# Ranking nanobody variants against a response regulator receiver domain

The target is a response regulator receiver domain-containing protein from Pseudomonadota: MLRVLLVEDEPDVALVAATVLEDAGYHVTVASDGHEGLEIALQEQPELVVTDFMMPRLDGLEMIERLRLAGFERPIILATAIPEDHLPHHPAYDAYLAKPYGTRELLALVEAFRTQLGF

The starting binder is a nanobody (VHH): EVQLLESGGGEVQPGGSLRLSCAASGFTFRDDAMSWYRQAPGKQREWVSTIFDDDLIQYAESVKGRFTISRDNAKNTLYLQMSSLRAEDTAVYYCATVLDTIISPRAKYNYYWGQGTLVTVKP

Here is the predicted structure of the unmutated complex.
Amino acid sequence: MLRVLLVEDEPDVALVAATVLEDAGYHVTVASDGHEGLEIALQEQPELVVTDFMMPRLDGLEMIERLRLAGFERPIILATAIPEDHLPHHPAYDAYLAKPYGTRELLALVEAFRTQLGF
Amino acid sequence: EVQLLESGGGEVQPGGSLRLSCAASGFTFRDDAMSWYRQAPGKQREWVSTIFDDDLIQYAESVKGRFTISRDNAKNTLYLQMSSLRAEDTAVYYCATVLDTIISPRAKYNYYWGQGTLVTVKP
């Protein structure tokens, strides 16, 4: 079972996304900000991370940067309403998912990585 | 040229202690994140701990409370103090760092590893 870390500070968004992914057979852990996301990703080494950008304390771009600097090499999806060309910097994420996104769009992207990882 | 050299490995009884060192050169040590990894025979390399430039520290759950990462910026040296050692801690231990060598819309990171130092916890 592929383990997904979902980093999302909006509880309703997190619940919907986690439910959709769990119904599709993924194991989902939810973190509510970038500090928690960093800790969980390094501790548990999820096969895939889906993270928002705009979060309190540690934003998603800074979280991605710290993960890569710590040697975390697993795929990371950045999901945000901020257009990609308007991001203040571009750490090494593997895919961009524009918000708002449909549940099918989320599943298709996660499934593409599941297939790439050989699950 | 980035160089990382681990030392301090050896054989120890269960419950014992060891201190690993990693001498680093070729980059601005104080500005970088430094990590320990380990690899047991027949296993994949496993993250152990990271210390960031702002002294934020993260540990793998399997070593939390038993291992302490630290750094001495004046000596460009990373440490791992290991205590309460168990048989499952037997592995080659690597220090590692990741440096950004190109600034671009998608940052490029170069991964550097030492040669490793063997820690054996006797049965």

The site spans two helical stretches of the target, one bearing Leu38, Glu39, Leu42 and Gln43, the other Glu65, Arg66, Arg68, Leu69 and Ala70. Loops add Gly71, Glu73, His90 and Ala92. Numbering is sequential along each chain and follows no antibody scheme.

All structures and outcomes here are computed, not measured. Each round makes one or more replacements in the reference, meaning the best design so far, and is compared with it.

## CDR2 and the target helices

Round 1 makes p.Gln58Leu, and the variant ranks far better. The starting design cannot be placed reliably on the target, so there are no old contacts to compare. In the new model, binder Leu58 in CDR2 rests against target Leu38 and Glu39. A nonpolar side chain plausibly suits that leucine and the carbon stem of the glutamate better than an amide does. This variant becomes the reference.

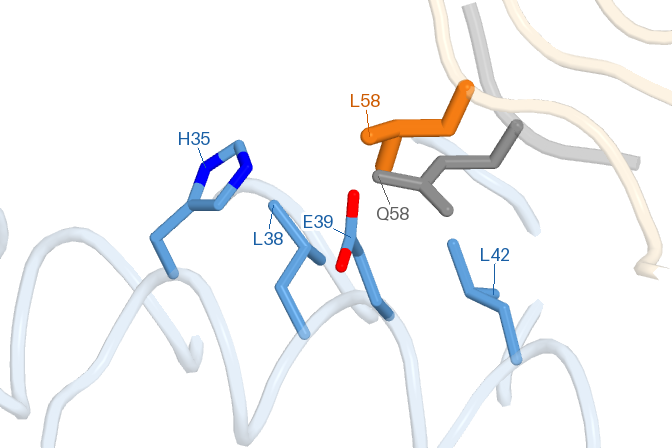
The p.Gln58Leu replacement, with the old side chain in gray, the new one in orange, and target His35, Leu38, Glu39 and Leu42 in blue. Each close-up shows one of several predicted models, with close polar atoms joined by dashes; the text follows the consensus of the predictions, so the two can differ.

Round 2, p.Asp54Asn, is predicted to bind much more weakly. Binder Asp54 forms a salt bridge with target Arg66, whereas Asn54 finds no lasting partner. The two side chains are nearly the same size and shape, so the negative charge is probably what matters. Asp54 stays.

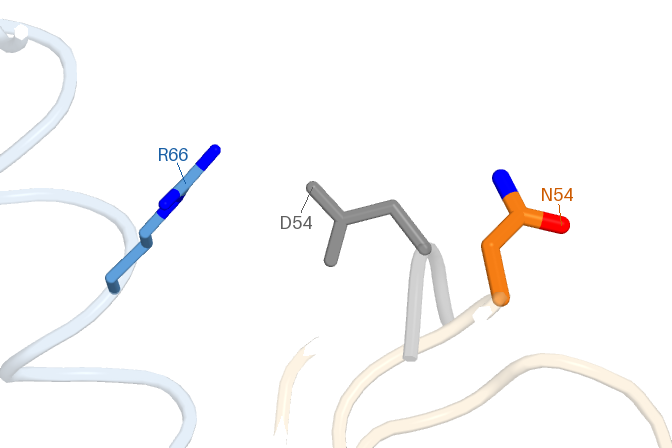
The p.Asp54Asn replacement beside target Arg66.

## CDR3 and the loop around target Gly71

In round 3, p.Tyr111Asp is expected to hurt. The tyrosine lies against target Gly71 and Glu73, and the aspartate keeps neither contact. Elsewhere, binder Tyr109 loses target Ala92 while binder Phe52 picks up target Ala70. Beyond the lost packing, putting an acid near Glu73 may be unfavorable. The reference is unchanged.

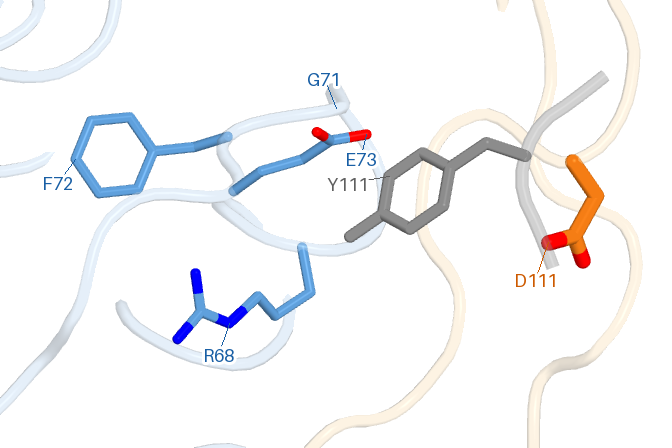
The p.Tyr111Asp replacement with target Arg68, Gly71, Phe72 and Glu73.

## The surface between target His35 and Arg66

Round 4 introduces p.Leu56Trp, which is predicted to bind more tightly. Binder Leu56 touches only target Arg66. Tryptophan keeps that contact and extends to His35, Leu38 and the target's own Leu58, suggesting that the broad indole covers nonpolar surface the smaller residue leaves open. Trp56 is carried forward.

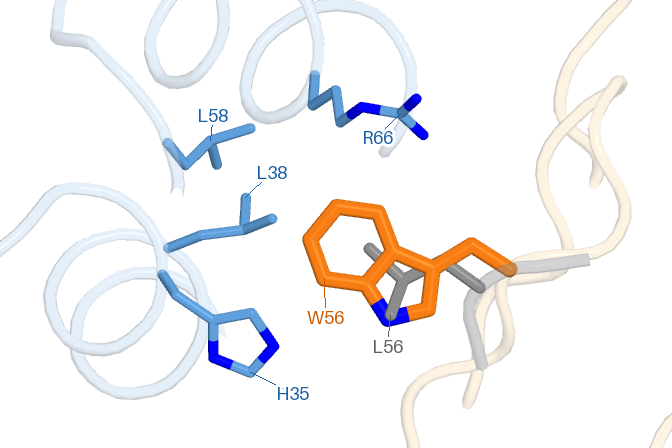
The p.Leu56Trp replacement among target His35, Leu38, Leu58 and Arg66.

## CDR3 near target Glu65 and His90

Round 5 pairs p.Asp100Lys/p.Pro105Gly and ranks better. Neither old residue has a stable target contact. Now binder Lys100 makes a salt bridge with target Glu65, and the backbone of Gly105 hydrogen-bonds to target His90. Binder Tyr109 also gains packing and a hydrogen bond with Glu65, and binder Phe52 meets target Ala70. Complementary charge and a less constrained loop are both reasonable explanations, but their shares cannot be separated. Both replacements join the reference.

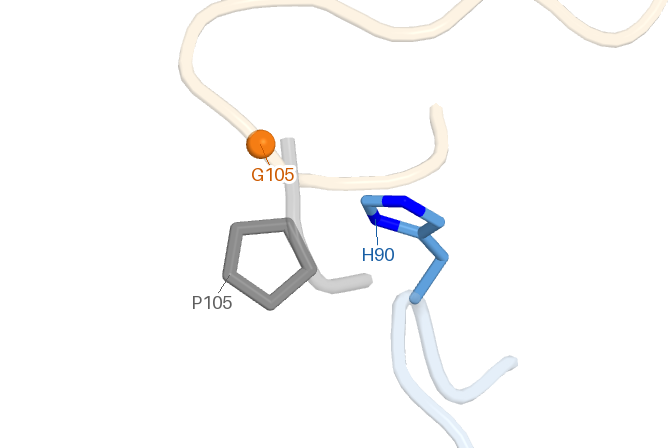
The p.Pro105Gly replacement near target His90, with the old binder superimposed on the new pose.

## The center, from target Arg66 to Ala70

Round 6 combines p.Ala33Tyr/p.Thr50Tyr/p.Trp56Tyr and ranks far worse. In the reference, binder Ala33 sits against target Leu69, Thr50 against target Ala70, and Trp56 across the patch from round 4. The variant has no dependable pose. Two tyrosines in place of small central residues may crowd the interface, although no single replacement can be blamed. None is kept.

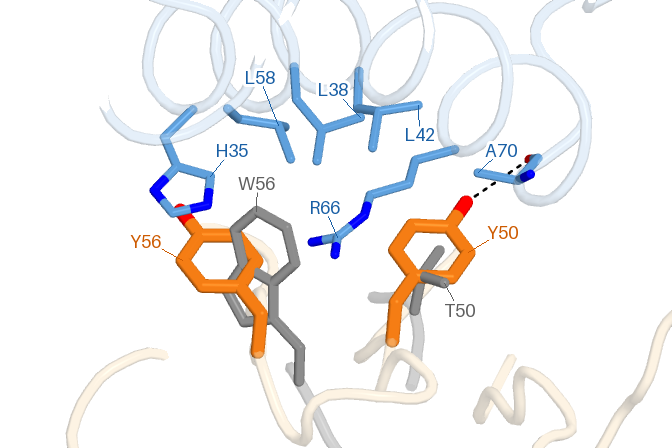
The p.Trp56Tyr and p.Thr50Tyr replacements with target His35, Leu38, Leu42, Leu58, Arg66 and Ala70.

With p.Ser35Arg/p.Asp54Glu/p.Val98Phe, round 7 is predicted to bind far more weakly. Beforehand, binder Ser35 grazes target Ala70, Asp54 pairs with target Arg66, and Val98 contacts target Leu69. Afterward, the binder's placement is too uncertain to read contacts from. Glutamate preserves the charge at 54, but all three side chains grow, so poor fit is a possible cause. The reference stands.

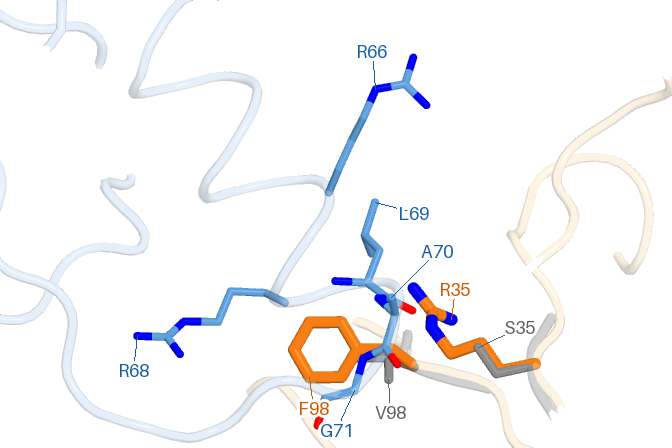
The p.Val98Phe and p.Ser35Arg replacements near target Arg66, Leu69, Ala70 and Gly71, with the variant overlaid on the earlier design's pose.

Round 8 takes p.Val98Phe alone, and it ranks about the same. Phenylalanine keeps the contact with target Leu69 and adds Ala70 and Gly71. Meanwhile, binder Phe52, Tyr109 and Tyr111 lose their packing against target Ala70, Glu65 and Gly71, respectively. Gains and losses seem to cancel, so this replacement by itself does not account for round 7. Val98 remains.

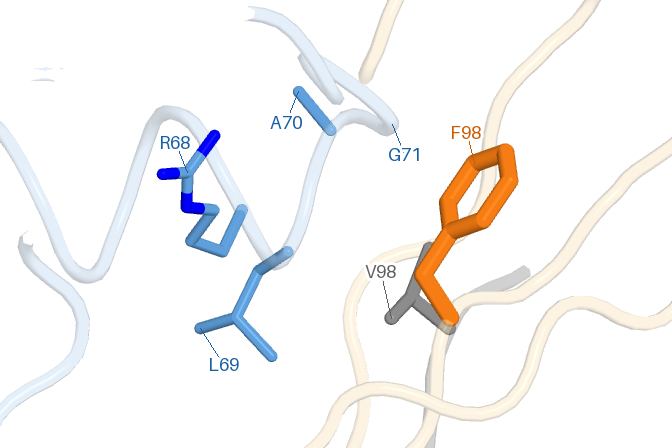
The p.Val98Phe replacement facing target Arg68, Leu69, Ala70 and Gly71.

Round 9 applies p.Phe52Trp/p.Trp56Leu/p.Tyr111Gln, a set that is expected to help. Binder Phe52 contacts target Arg66 and Ala70, while Trp52 also reaches target Leu38 and Leu42 and hydrogen-bonds to the Arg66 backbone. The other two positions give up surface: Leu56 retains only Arg66, and Gln111 just brushes target Gly71 and Glu73.

The contacts point toward Trp52, whose indole offers both a larger face and a hydrogen-bond donor, but it is not tested alone. Nor does this overturn round 4, where tryptophan outranks leucine at 56. All three replacements pass into the reference.

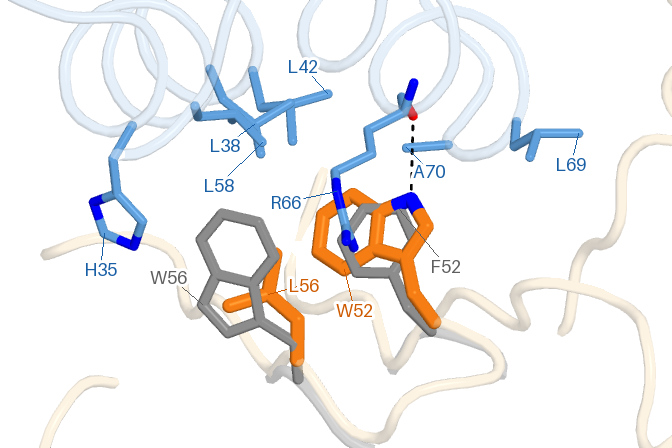
The p.Phe52Trp and p.Trp56Leu replacements with target His35, Leu38, Leu42, Arg66 and Ala70.

Round 10 isolates p.Ser35Arg, which ranks worse. Where serine hardly reaches target Ala70, arginine presses against it and hydrogen-bonds to its backbone. Binder Gln111 also gains hydrogen bonds to target Glu73 and the Gly71 backbone, but binder Thr50 loses Ala70. Fitting a long, charged side chain here may cost more than the added bonds return. Ser35 is retained.

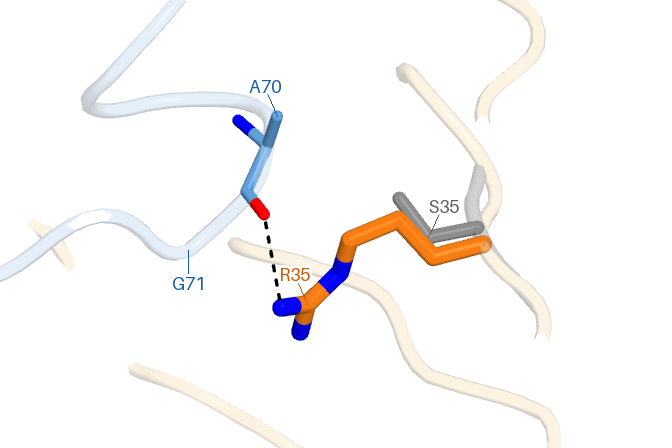
The p.Ser35Arg replacement next to target Ala70 and Gly71.

## CDR3 across target Glu65, Leu69 and His90

In round 11, p.Tyr109Phe leaves predicted binding essentially unchanged. Either ring lies against target Glu65, Arg68, Leu69 and Ala92, and only the hydrogen bond to Glu65 disappears. The hydroxyl therefore seems to add little, as often happens when water can satisfy the same polar groups. The reference keeps Tyr109.

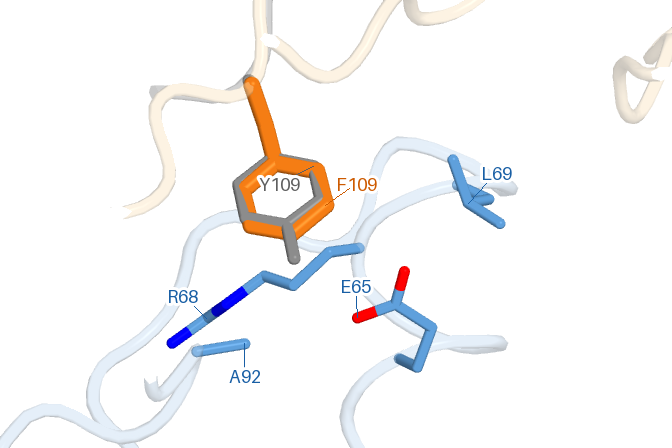
The p.Tyr109Phe replacement amid target Glu65, Arg68, Leu69 and Ala92.

Round 12, p.Val98Trp/p.Ile102Thr, ranks roughly level with the reference. Binder Trp98 spreads from target Leu69 onto Ala70 and Gly71 and hydrogen-bonds to Glu73. Binder Gln111 also bonds to Glu73, and framework Glu61 gains packing with target Gln43. In exchange, binder positions 102 and 105 let go of target His90, and Tyr109 loses target Glu65. CDR3 appears to trade one set of contacts for another, and the pair is not adopted.

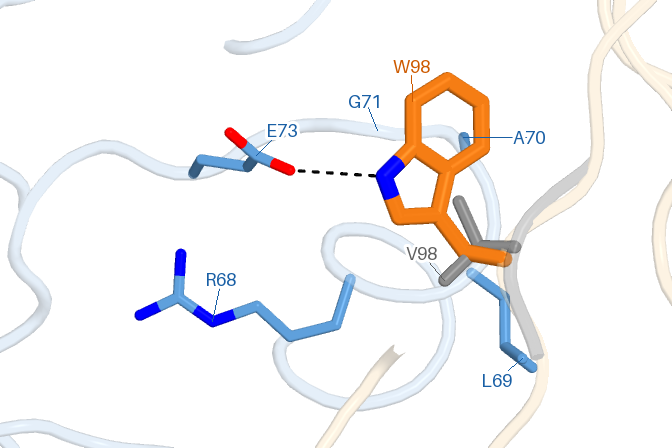
The p.Val98Trp replacement with target Arg68, Leu69, Ala70, Gly71 and Glu73.

Round 13 tries p.Lys100Arg/p.Gly105Ser, which is expected to make little difference. The salt bridge from binder Lys100 to target Glu65 gives way to a hydrogen bond from Arg100 to the backbone of target His90. Ser105 makes the same backbone bond to His90 as glycine. In this pairing, at least, neither the salt bridge nor glycine looks indispensable. Lys100 and Gly105 stay.

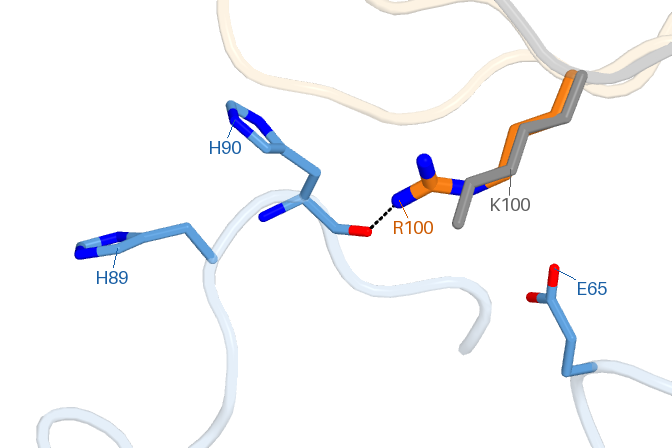
The p.Lys100Arg replacement near target Glu65, His89 and His90.

For round 14, p.Lys100Tyr/p.Tyr109Lys gives much weaker predicted binding. Binder Tyr100 touches target Leu69, but the salt bridge to Glu65 is gone. Lys109 loses the tyrosine's broad packing and hydrogen bond, and it brings a positive charge close to target Arg68. Binder Ile102 and Gly105 also lose target His90. Given rounds 11 and 13, the missing ring and charge repulsion at 109 are plausible causes, though that replacement is not isolated. Both replacements are dropped.

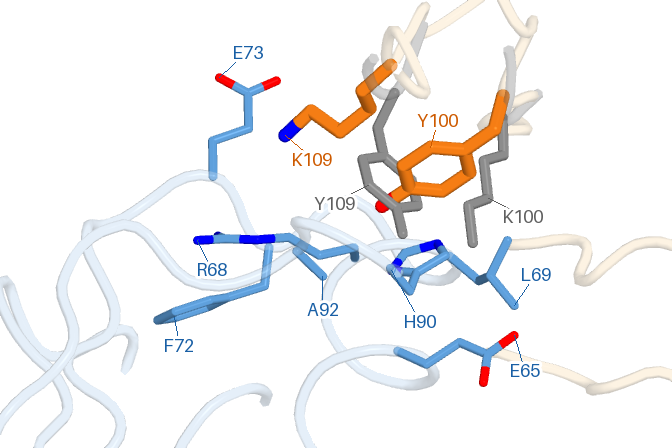
The p.Tyr109Lys and p.Lys100Tyr replacements with target Glu65, Arg68, Leu69, His90 and Ala92.

## CDR1 and its neighbors around target Leu69

Round 15 makes p.Ser35Trp/p.Val98Trp/p.Ile102Ser, and the result ranks far worse. In the reference, these binder positions meet target Ala70 (lightly), Leu69 and His90, respectively, but the variant settles into no reliable arrangement. Round 12 tolerates Trp98 alongside a small polar residue at 102, so suspicion falls on bulk at 35, alone or together with the second tryptophan. Nothing is carried forward.

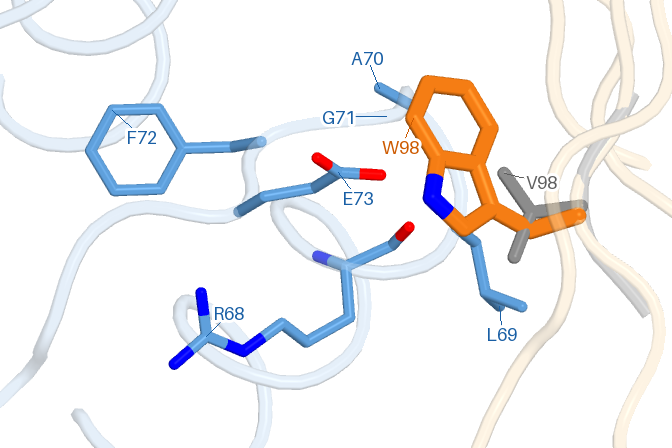
The p.Val98Trp replacement beside target Arg68 through Glu73, with the variant overlaid on the earlier design's pose.

Round 16 tests p.Phe29Val/p.Trp52Tyr/p.Tyr109Phe and is predicted to bind about as tightly as the reference. Binder position 29 has no persistent target contact either way. Tyr52 preserves the packing and hydrogen bond with target Arg66 but gives up Leu38, Leu42 and Ala70. Phe109 holds target Arg68, Leu69 and Ala92 while losing Glu65, against which binder Lys100 now packs. At 52, an aromatic that bonds to the Arg66 backbone may matter more than ring size. The reference does not change.

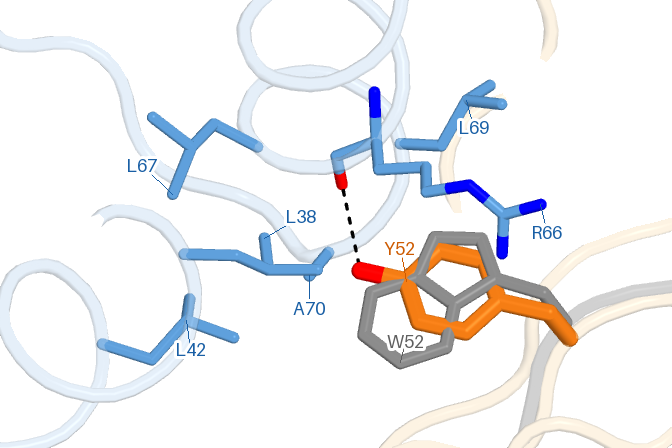
The p.Trp52Tyr replacement with target Leu38, Leu42, Arg66 and Ala70.

In round 17, p.Ala33Met/p.Arg106Ile is expected to hurt badly. Binder residue 33 contacts target Leu69 before and after, and residue 106 only skims target His90 in both models, so the contacts do not explain the drop. Round 6 also enlarges Ala33, which hints at limited room, but neither round changes it alone. The pair is set aside.

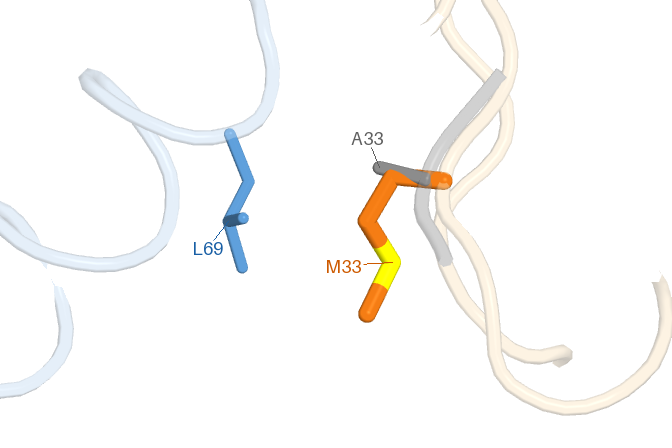
The p.Ala33Met replacement against target Leu69.

## What the target wants from a binder

The best design overall is the round 9 variant, which ranks far better than the start and has a confidently predicted interface. Its net changes are p.Phe52Trp/p.Gln58Leu/p.Asp100Lys/p.Pro105Gly/p.Tyr111Gln.

Its sequence is: EVQLLESGGGEVQPGGSLRLSCAASGFTFRDDAMSWYRQAPGKQREWVSTIWDDDLILYAESVKGRFTISRDNAKNTLYLQMSSLRAEDTAVYYCATVLKTIISGRAKYNQYWGQGTLVTVKP

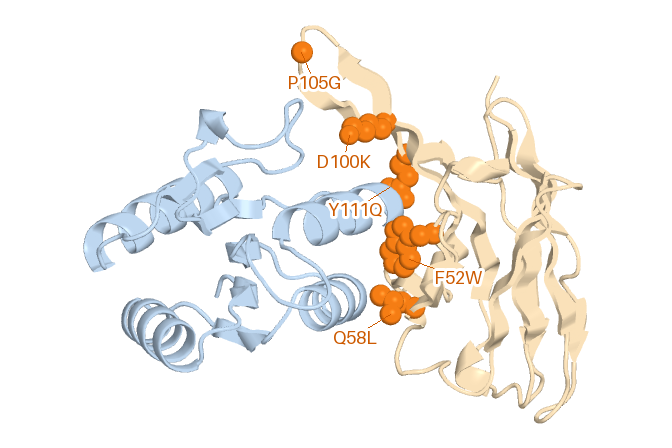
The whole final complex, with the target in pale blue, the binder in pale orange and side chains that differ from the start as orange spheres.

In CDR2, the predictions most clearly favor leucine at 58, against target Leu38 and Glu39, and aspartate at 54, paired with target Arg66. They also support an aromatic hydrogen-bond donor at 52, though only through combined replacements. Tryptophan at 56 is expected to help beside Phe52 and is untested beside Trp52.

In CDR3, they favor an aromatic ring at 109 over target Arg68, Leu69 and Ala92, with the hydroxyl optional. Lys100 with Gly105, or Arg100 with Ser105, suits the area around target Glu65 and His90. Position 98 accepts larger hydrophobic residues against target Leu69 without evident gain. The binder's framework adds contacts that no round varies, with Tyr37 bonding to the backbone of target Ala70 and Trp47 covering target Leu42 and Gln43.

The predictions argue against neutralizing binder Asp54 or placing aspartate at 111 or arginine at 35, and, less directly, against lysine at 109. They favor leaving binder positions 33, 35 and 50 small where they face target Leu69 and Ala70. Only position 35 is tested alone, but every variant that enlarges one of the three ranks worse.